Mutating a nanobody against a DUF503 protein

The nanobody covers a patch of its target, a DUF503 domain-containing protein from Bacillota, where a helix runs through a loop into a strand, alongside a second strand and loop. All structures and binding outcomes here come from computation, not measurement.

Target sequence: MKHRLGLLSLELHFPLAHSLKDKRAIVKSLIAKIRGRFNVSVAEVGHQEVWQRARIVIAVVSGNALEVEKTFAAITNFVESALAEGTILDATEELF

Starting nanobody: EVQLVESGGGLVQAGGSLRLSCVASGIGANLNNMAWYRQPPGNERDWVATITNFKINYADSVKGRFTVSRDNAKNTLYLQMNSLEPEDTATYYCWDIRRDIWGQGTLVTVSS

Computed backbone of the complex, before any changes:
């Protein structure tokens, strides 16, 4: 069997967000950029009430695990470049 | 429980340098997701720098003058501050971002 479902969980920090409105705008923009560049599903799943933190999860399906891993590496690099003063605190991958 | 202790603050003339230290101790202590913040007298706490396994970021006001580093063998986070200005006068805090643990702070005073 060659199909794989991958989940990438990213913990994010936004040191210049000064309100929930600021943080939500940053996260919404980031999610839209990910959806526009990659064929994936993405959602904010944690820290919704915290000004400077967010957790997002990205899902991808592929015919093999190497393609999933390459896609997640590309997304991680893209997210780091798209976050100005923000950063990834942790990145966790799961394959099913 | 994890504790953070800052040291190295003091009085320095403008143009001078200081190195701050933040020692992490306790079960589970690590330096994976750390930040420096500062609180100028009578003002709110401002972000200075962040260091993670992915990158090191600096506030625009300190870029090129301040450098964050860590020594994992000593569980110590450093802030090298060069070309200090009176506007850098503040209490400096280290922060474990994931654990939400702050140190007690160390005072830096920059005189003209």

Residues are numbered sequentially along each chain, not by an antibody scheme. Each step makes one mutation in the binder and is compared with the parent sequence, the best design so far.

1. Compared with the parent sequence, does Thr50 to Ile improve binding? Prediction: No, binding declines sharply. Thr50, in CDR2, only grazes the target's His13 and Thr87, yet with Ile the model finds no reliable binding arrangement. The extra bulk or the missing hydroxyl may be responsible. Thr50 stays.

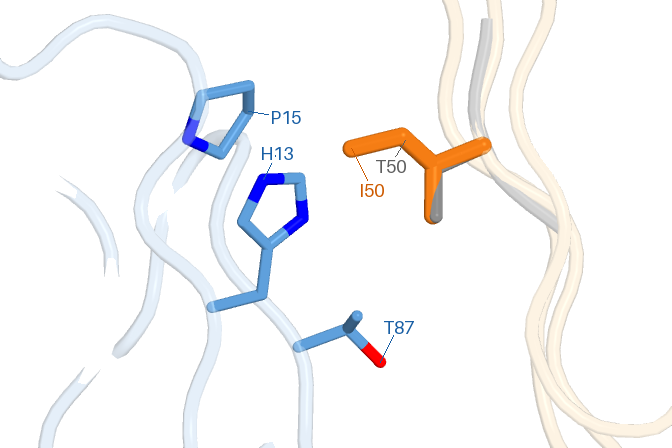
Thr50 to Ile on the parent's pose near target His13, Pro15 and Thr87, with the old side chain gray, the new one orange and target residues blue. These views use one predicted model apiece and draw its polar contacts as dashes; only those that persist from model to model count as bonds in the text.

2. What is the binding outcome of Ile97 to Pro? Prediction: A large reduction. Ile97, in CDR3, rests against the target's His13 and Leu89, and the Pro variant cannot be placed with confidence. Proline shortens the side chain and constrains the backbone, which this version of the interface may tolerate poorly. Ile97 stays.

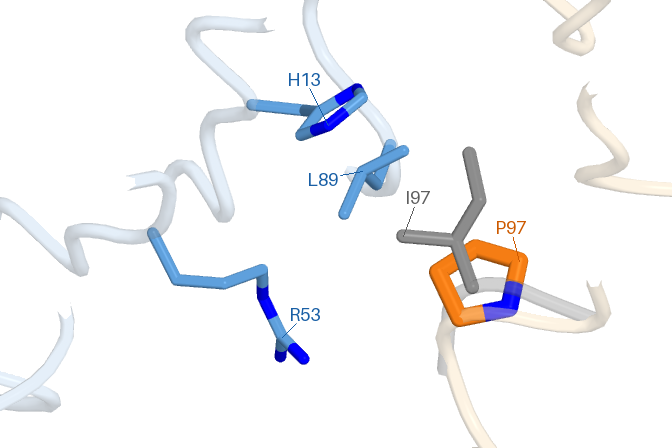
Ile97 to Pro on the parent's pose, with target His13, Arg53 and Leu89.

3. What does Phe54 to Leu do to the interaction? Prediction: It loosens it greatly. Phe54, in CDR2, lies across the target's Thr76, Glu80 and Ile88, spanning helix and strand. With Leu no convincing complex emerges, suggesting that a smaller hydrophobic group cannot replace the broad, flat ring. Phe54 stays.

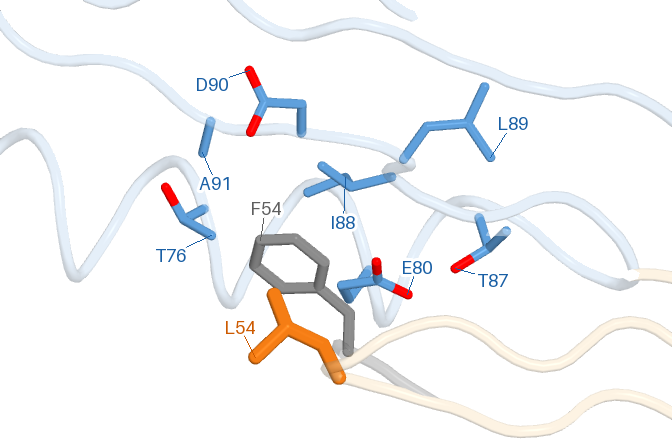
Phe54 to Leu on the parent's pose, with target Thr76, Glu80 and Ile88 among the residues drawn.

4. Is there any binding penalty from Asn57 to Met? Prediction: None; it is a bonus. Asn57, in CDR2, hydrogen-bonds to the backbone of the target's Glu85 and Gly86. Met gives up those bonds but nestles against target Pro15, Glu85, Gly86 and Thr87, and this wider packing probably accounts for the gain. Target Glu85 also loses its contact with the binder's Trp47 and its like-charge encounter with the binder's Asp60. Met57 joins the parent sequence.

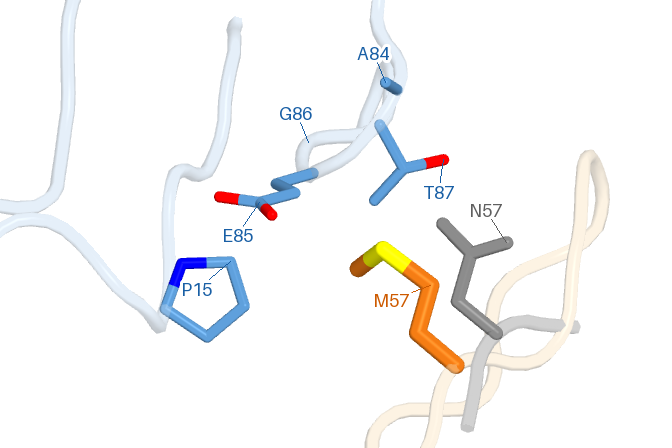
Asn57 to Met, with target Pro15, Glu85, Gly86 and Thr87.

5. With Met57 in place, would Ile97 to Pro set this binder back? Prediction: No, it is more like standing still. Pro keeps the contact with target Leu89 but not with His13, which now hydrogen-bonds to the binder's Tyr37 and Thr50. The binder's Trp95 meets target Arg53, while its Arg98 leaves target Arg53 and Leu89 and its Lys55 loses a bond to the target's Glu80 backbone. These trades seem to cancel, and the contrast with step 2 shows how a mutation's effect can depend on its background. Ile97 stays.

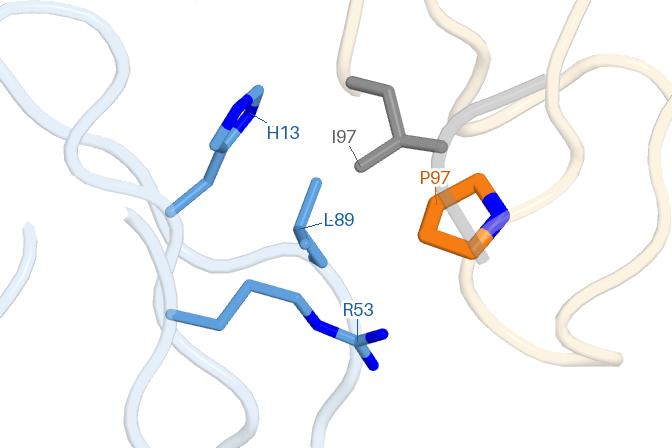
Ile97 to Pro, with target His13, Arg53 and Leu89.

6. Does Thr52 to Asp bind the target better than the parent sequence does? Prediction: Yes, binding improves. Asp keeps this CDR2 position's hydrogen bond to target Thr87 and now lies against target Glu80, a pairing of like charges that would normally be unfavorable. However, the whole binder shifts. Its Asn33 and the backbone of its Asn53 gain hydrogen bonds to Glu80, and its Thr50 settles on Thr87, while Asn33 leaves target Leu89 and Phe54 leaves target Ile88. The benefit plausibly comes from this new seating. Asp52 is carried forward.

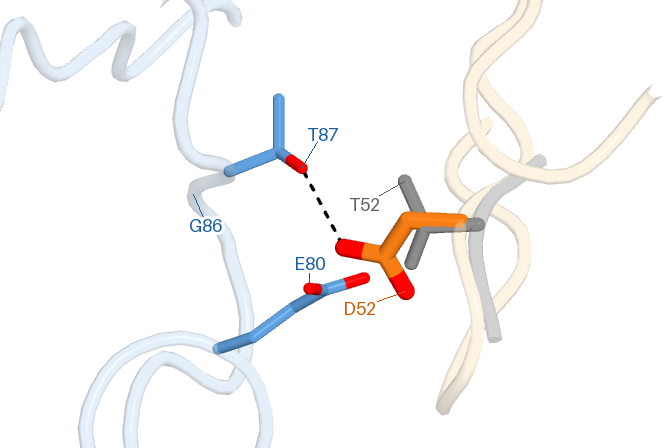
Thr52 to Asp, with the old binder laid onto the new pose beside target Glu80, Gly86 and Thr87.

7. How does binding fare with Asn33 to Ser? Prediction: It improves. Asn33, in CDR1, hydrogen-bonds to target Glu80, whereas the shorter Ser merely brushes it. The salt bridge from the binder's Arg98 to Glu80 also disappears. Lost contacts do not explain a gain, though a smaller residue might let its neighbors settle better around Glu80. Ser33 is carried forward.

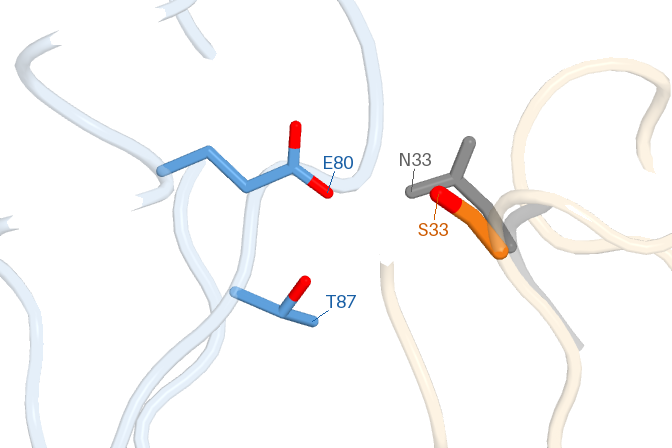
Asn33 to Ser, with target Glu80 and Thr87.

8. What does returning Met57 to Asn do to the interaction? Prediction: It loosens it severely. Met57 now covers the target's Pro15, Glu85 and Gly86, and restoring Asn leaves no trustworthy pose. Together with step 4, this suggests that the patch suits a long, flexible, nonpolar side chain better than a short amide. Met57 stays.

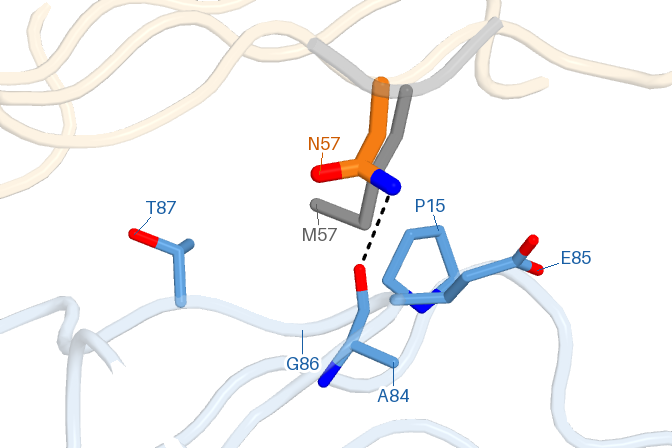
Met57 to Asn, with target Pro15, Glu85, Gly86 and Thr87.

9. Does Ile97 to Val carry a binding penalty? Prediction: Yes, a heavy one. Ile97 leans on target Leu89, and with Val, just one carbon smaller, the binder has no dependable placement. Lost reach is a possible cause, but size cannot be the whole story, since the small Pro is tolerated in step 5, in an earlier parent. Ile97 stays.

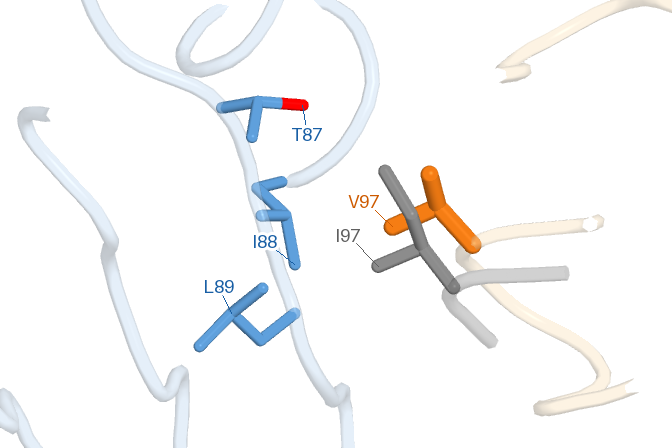
Ile97 to Val, with target Thr87, Ile88 and Leu89.

10. Would Arg98 to Leu be a move backward? Prediction: Yes, binding worsens greatly. Arg98, in CDR3, lies against the target's Ile88 and hydrogen-bonds to its backbone. Leu is shorter and its side chain cannot donate a hydrogen bond, which may be why no well-defined complex forms. Arg98 stays.

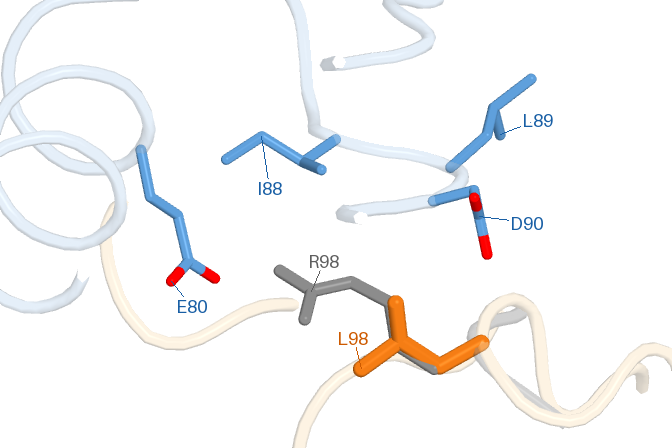
Arg98 to Leu on the parent's pose, with target Glu80, Ile88, Leu89 and Asp90.

11. Is binding better with Ser33 to Ala than in the parent sequence? Prediction: No, it declines steeply. Ser33 hardly reaches target Glu80, and Ala makes no consistent contact. The larger change is nearby: the binder's Asn53 loses its hydrogen bonds and packing with Glu80, and its Arg98 forms the salt bridge again. The serine hydroxyl may help hold Asn53 in position. Ser33 stays.

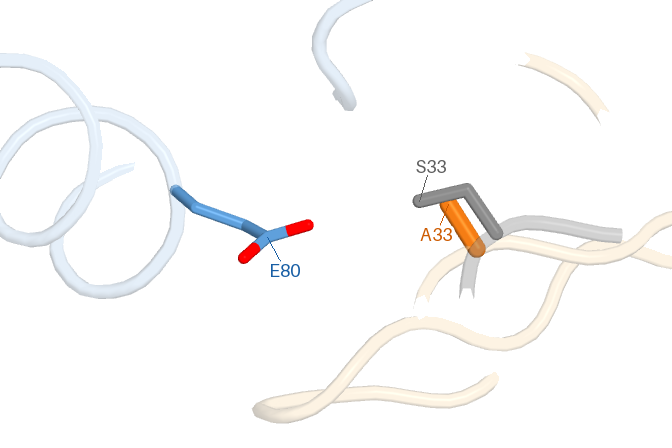
Ser33 to Ala, with target Glu80.

12. What is the binding outcome of Lys55 to Val? Prediction: A major reduction. Lys55, in CDR2, hydrogen-bonds to the backbone of the target's Glu80, Leu83 and Gly86 and rests on Leu83 and Ala84. A positive amine suits the backbone oxygens exposed where a helix ends. Val has neither the reach nor the charge, a likely reason its pose remains uncertain. Lys55 stays.

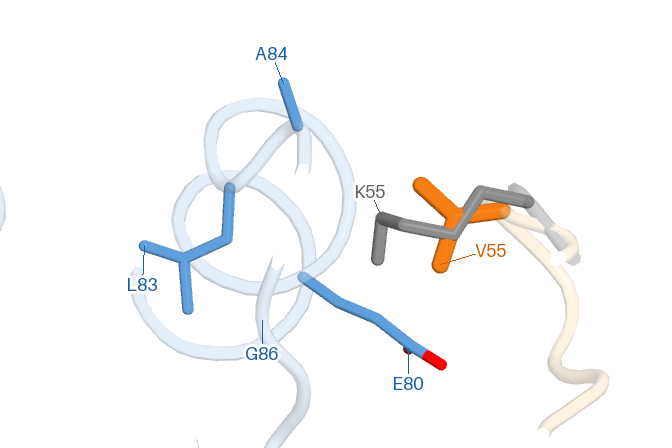
Lys55 to Val on the parent's pose, with target Glu80, Leu83, Ala84 and Gly86.

13. How does Ile97 to Phe affect the interaction? Prediction: Nothing notable happens; the interaction holds. The ring extends the contact from target Leu89 to Thr87 and Ile88 as well, but the binder's Thr50 loses its packing on Thr87. One contact apparently replaces another, so covering more of the strand brings no net gain. Ile97 stays.

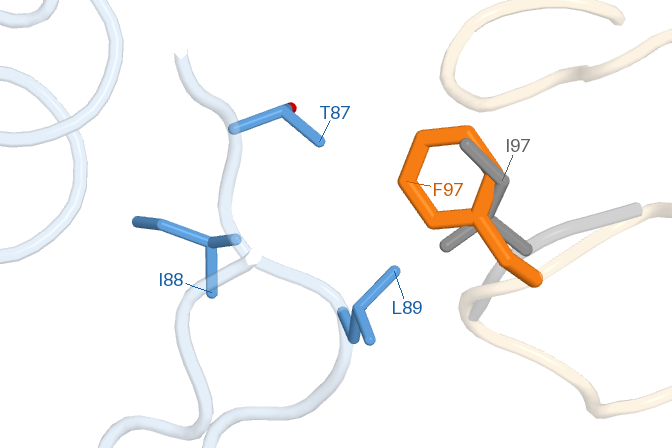
Ile97 to Phe, with target Thr87, Ile88 and Leu89.

14. Any binding penalty from Thr50 to Ala? Prediction: Yes, a large one. Thr50 sits against target Thr87, and trimming it to Ala leaves the binder without a credible pose. Since the larger Ile also fares badly in step 1, this position seems to need threonine's size, its hydroxyl, or both. Thr50 stays.

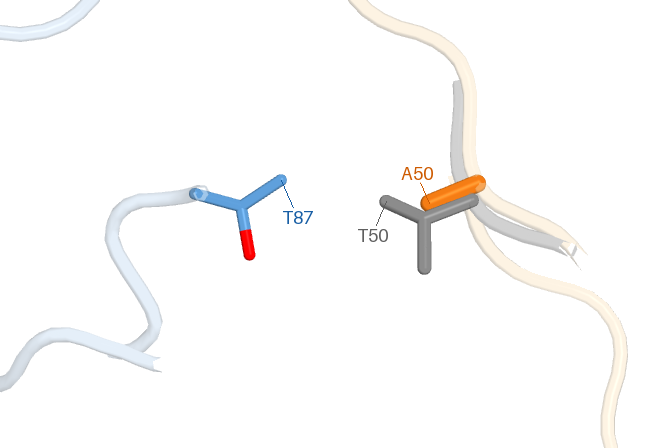
Thr50 to Ala, with target Thr87.

15. Would Asn53 to His set the binder back? Prediction: Yes, binding worsens considerably. Asn53, in CDR2, touches target Glu80 and hydrogen-bonds to it through both side chain and backbone. His keeps the packing and side-chain bond but loses the backbone bond, and the binder's Arg98 again pairs with Glu80. As in step 11, the cost may lie in disturbing the loop's close fit around this glutamate. Asn53 stays.

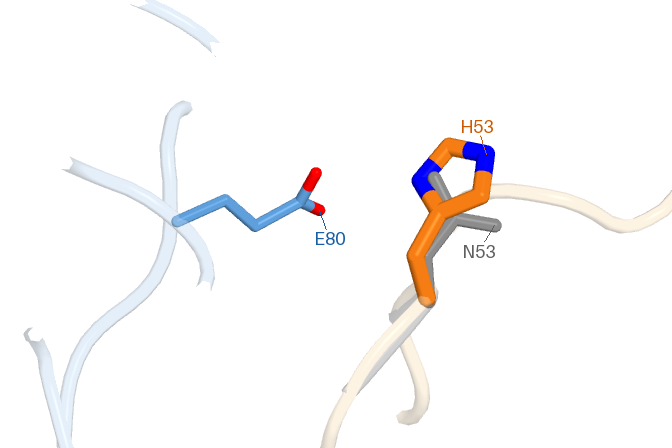
Asn53 to His, with target Glu80.

16. Does Ser33 to Asp improve on the parent sequence's binding? Prediction: No, binding declines sharply. Ser33 sits at the fringe of target Glu80, and with Asp the model cannot settle on a complex. Another negative charge near Glu80, which already neighbors the binder's Asp52, is probably repulsive. Ser33 stays.

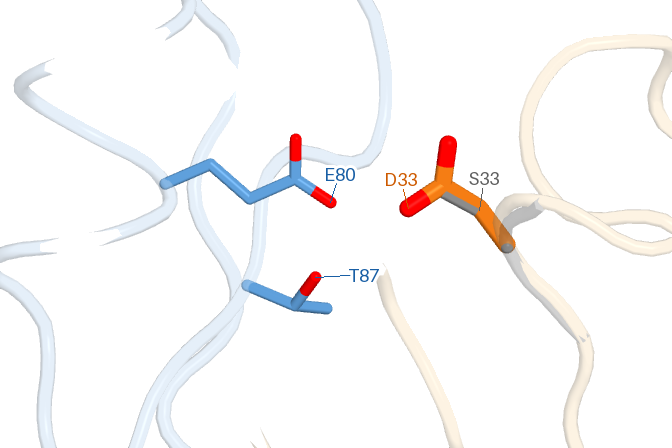
Ser33 to Asp on the parent's pose, with target Glu80 and Thr87.

The best design is the one from step 7, combining Asn33 to Ser, Thr52 to Asp and Asn57 to Met. It is predicted to bind far better than the starting nanobody, and its interface is modelled with confidence.

Final nanobody: EVQLVESGGGLVQAGGSLRLSCVASGIGANLNSMAWYRQPPGNERDWVATIDNFKIMYADSVKGRFTVSRDNAKNTLYLQMNSLEPEDTATYYCWDIRRDIWGQGTLVTVSS

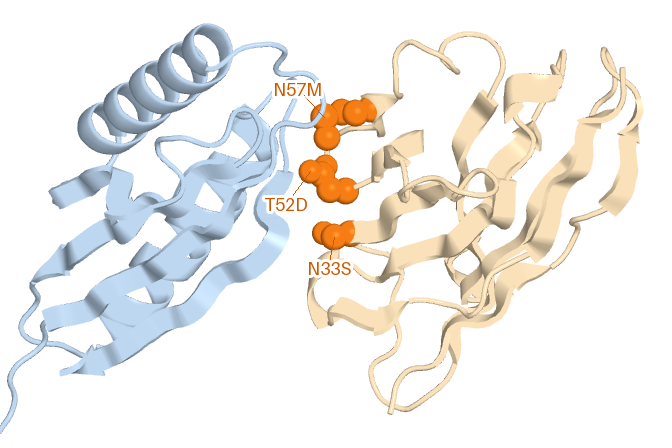
The whole final complex, with the target pale blue, the binder pale orange and side chains that differ from the start as orange spheres.

What does this target want from a binder? The predictions favor an interface led by CDR2 and centered on target Glu80 and the loop and strand that follow it. On the binder, they favor Asn53 bonding to target Glu80, the small, polar Ser33 nearby, and Asp52 and Thr50 meeting target Thr87. They also favor an aromatic Phe54 on the helix, the long, positive Lys55 and Arg98 reaching the target's backbone, and a flexible, nonpolar Met57 beside target Pro15, which the framework's Trp47 also touches. Binder position 97 covers target Leu89 about equally well with Ile or Phe.

The predictions argue against short nonpolar replacements for the binder's Lys55 and Arg98, and against Ile or Ala at 50, His at 53, Leu at 54, Asn at 57, Val at 97 and Ala or Asp at 33, while Pro at 97 is neutral at best. A salt bridge from binder Arg98 to target Glu80 does not appear worth pursuing, since variants that have it are predicted to bind less well than the final design.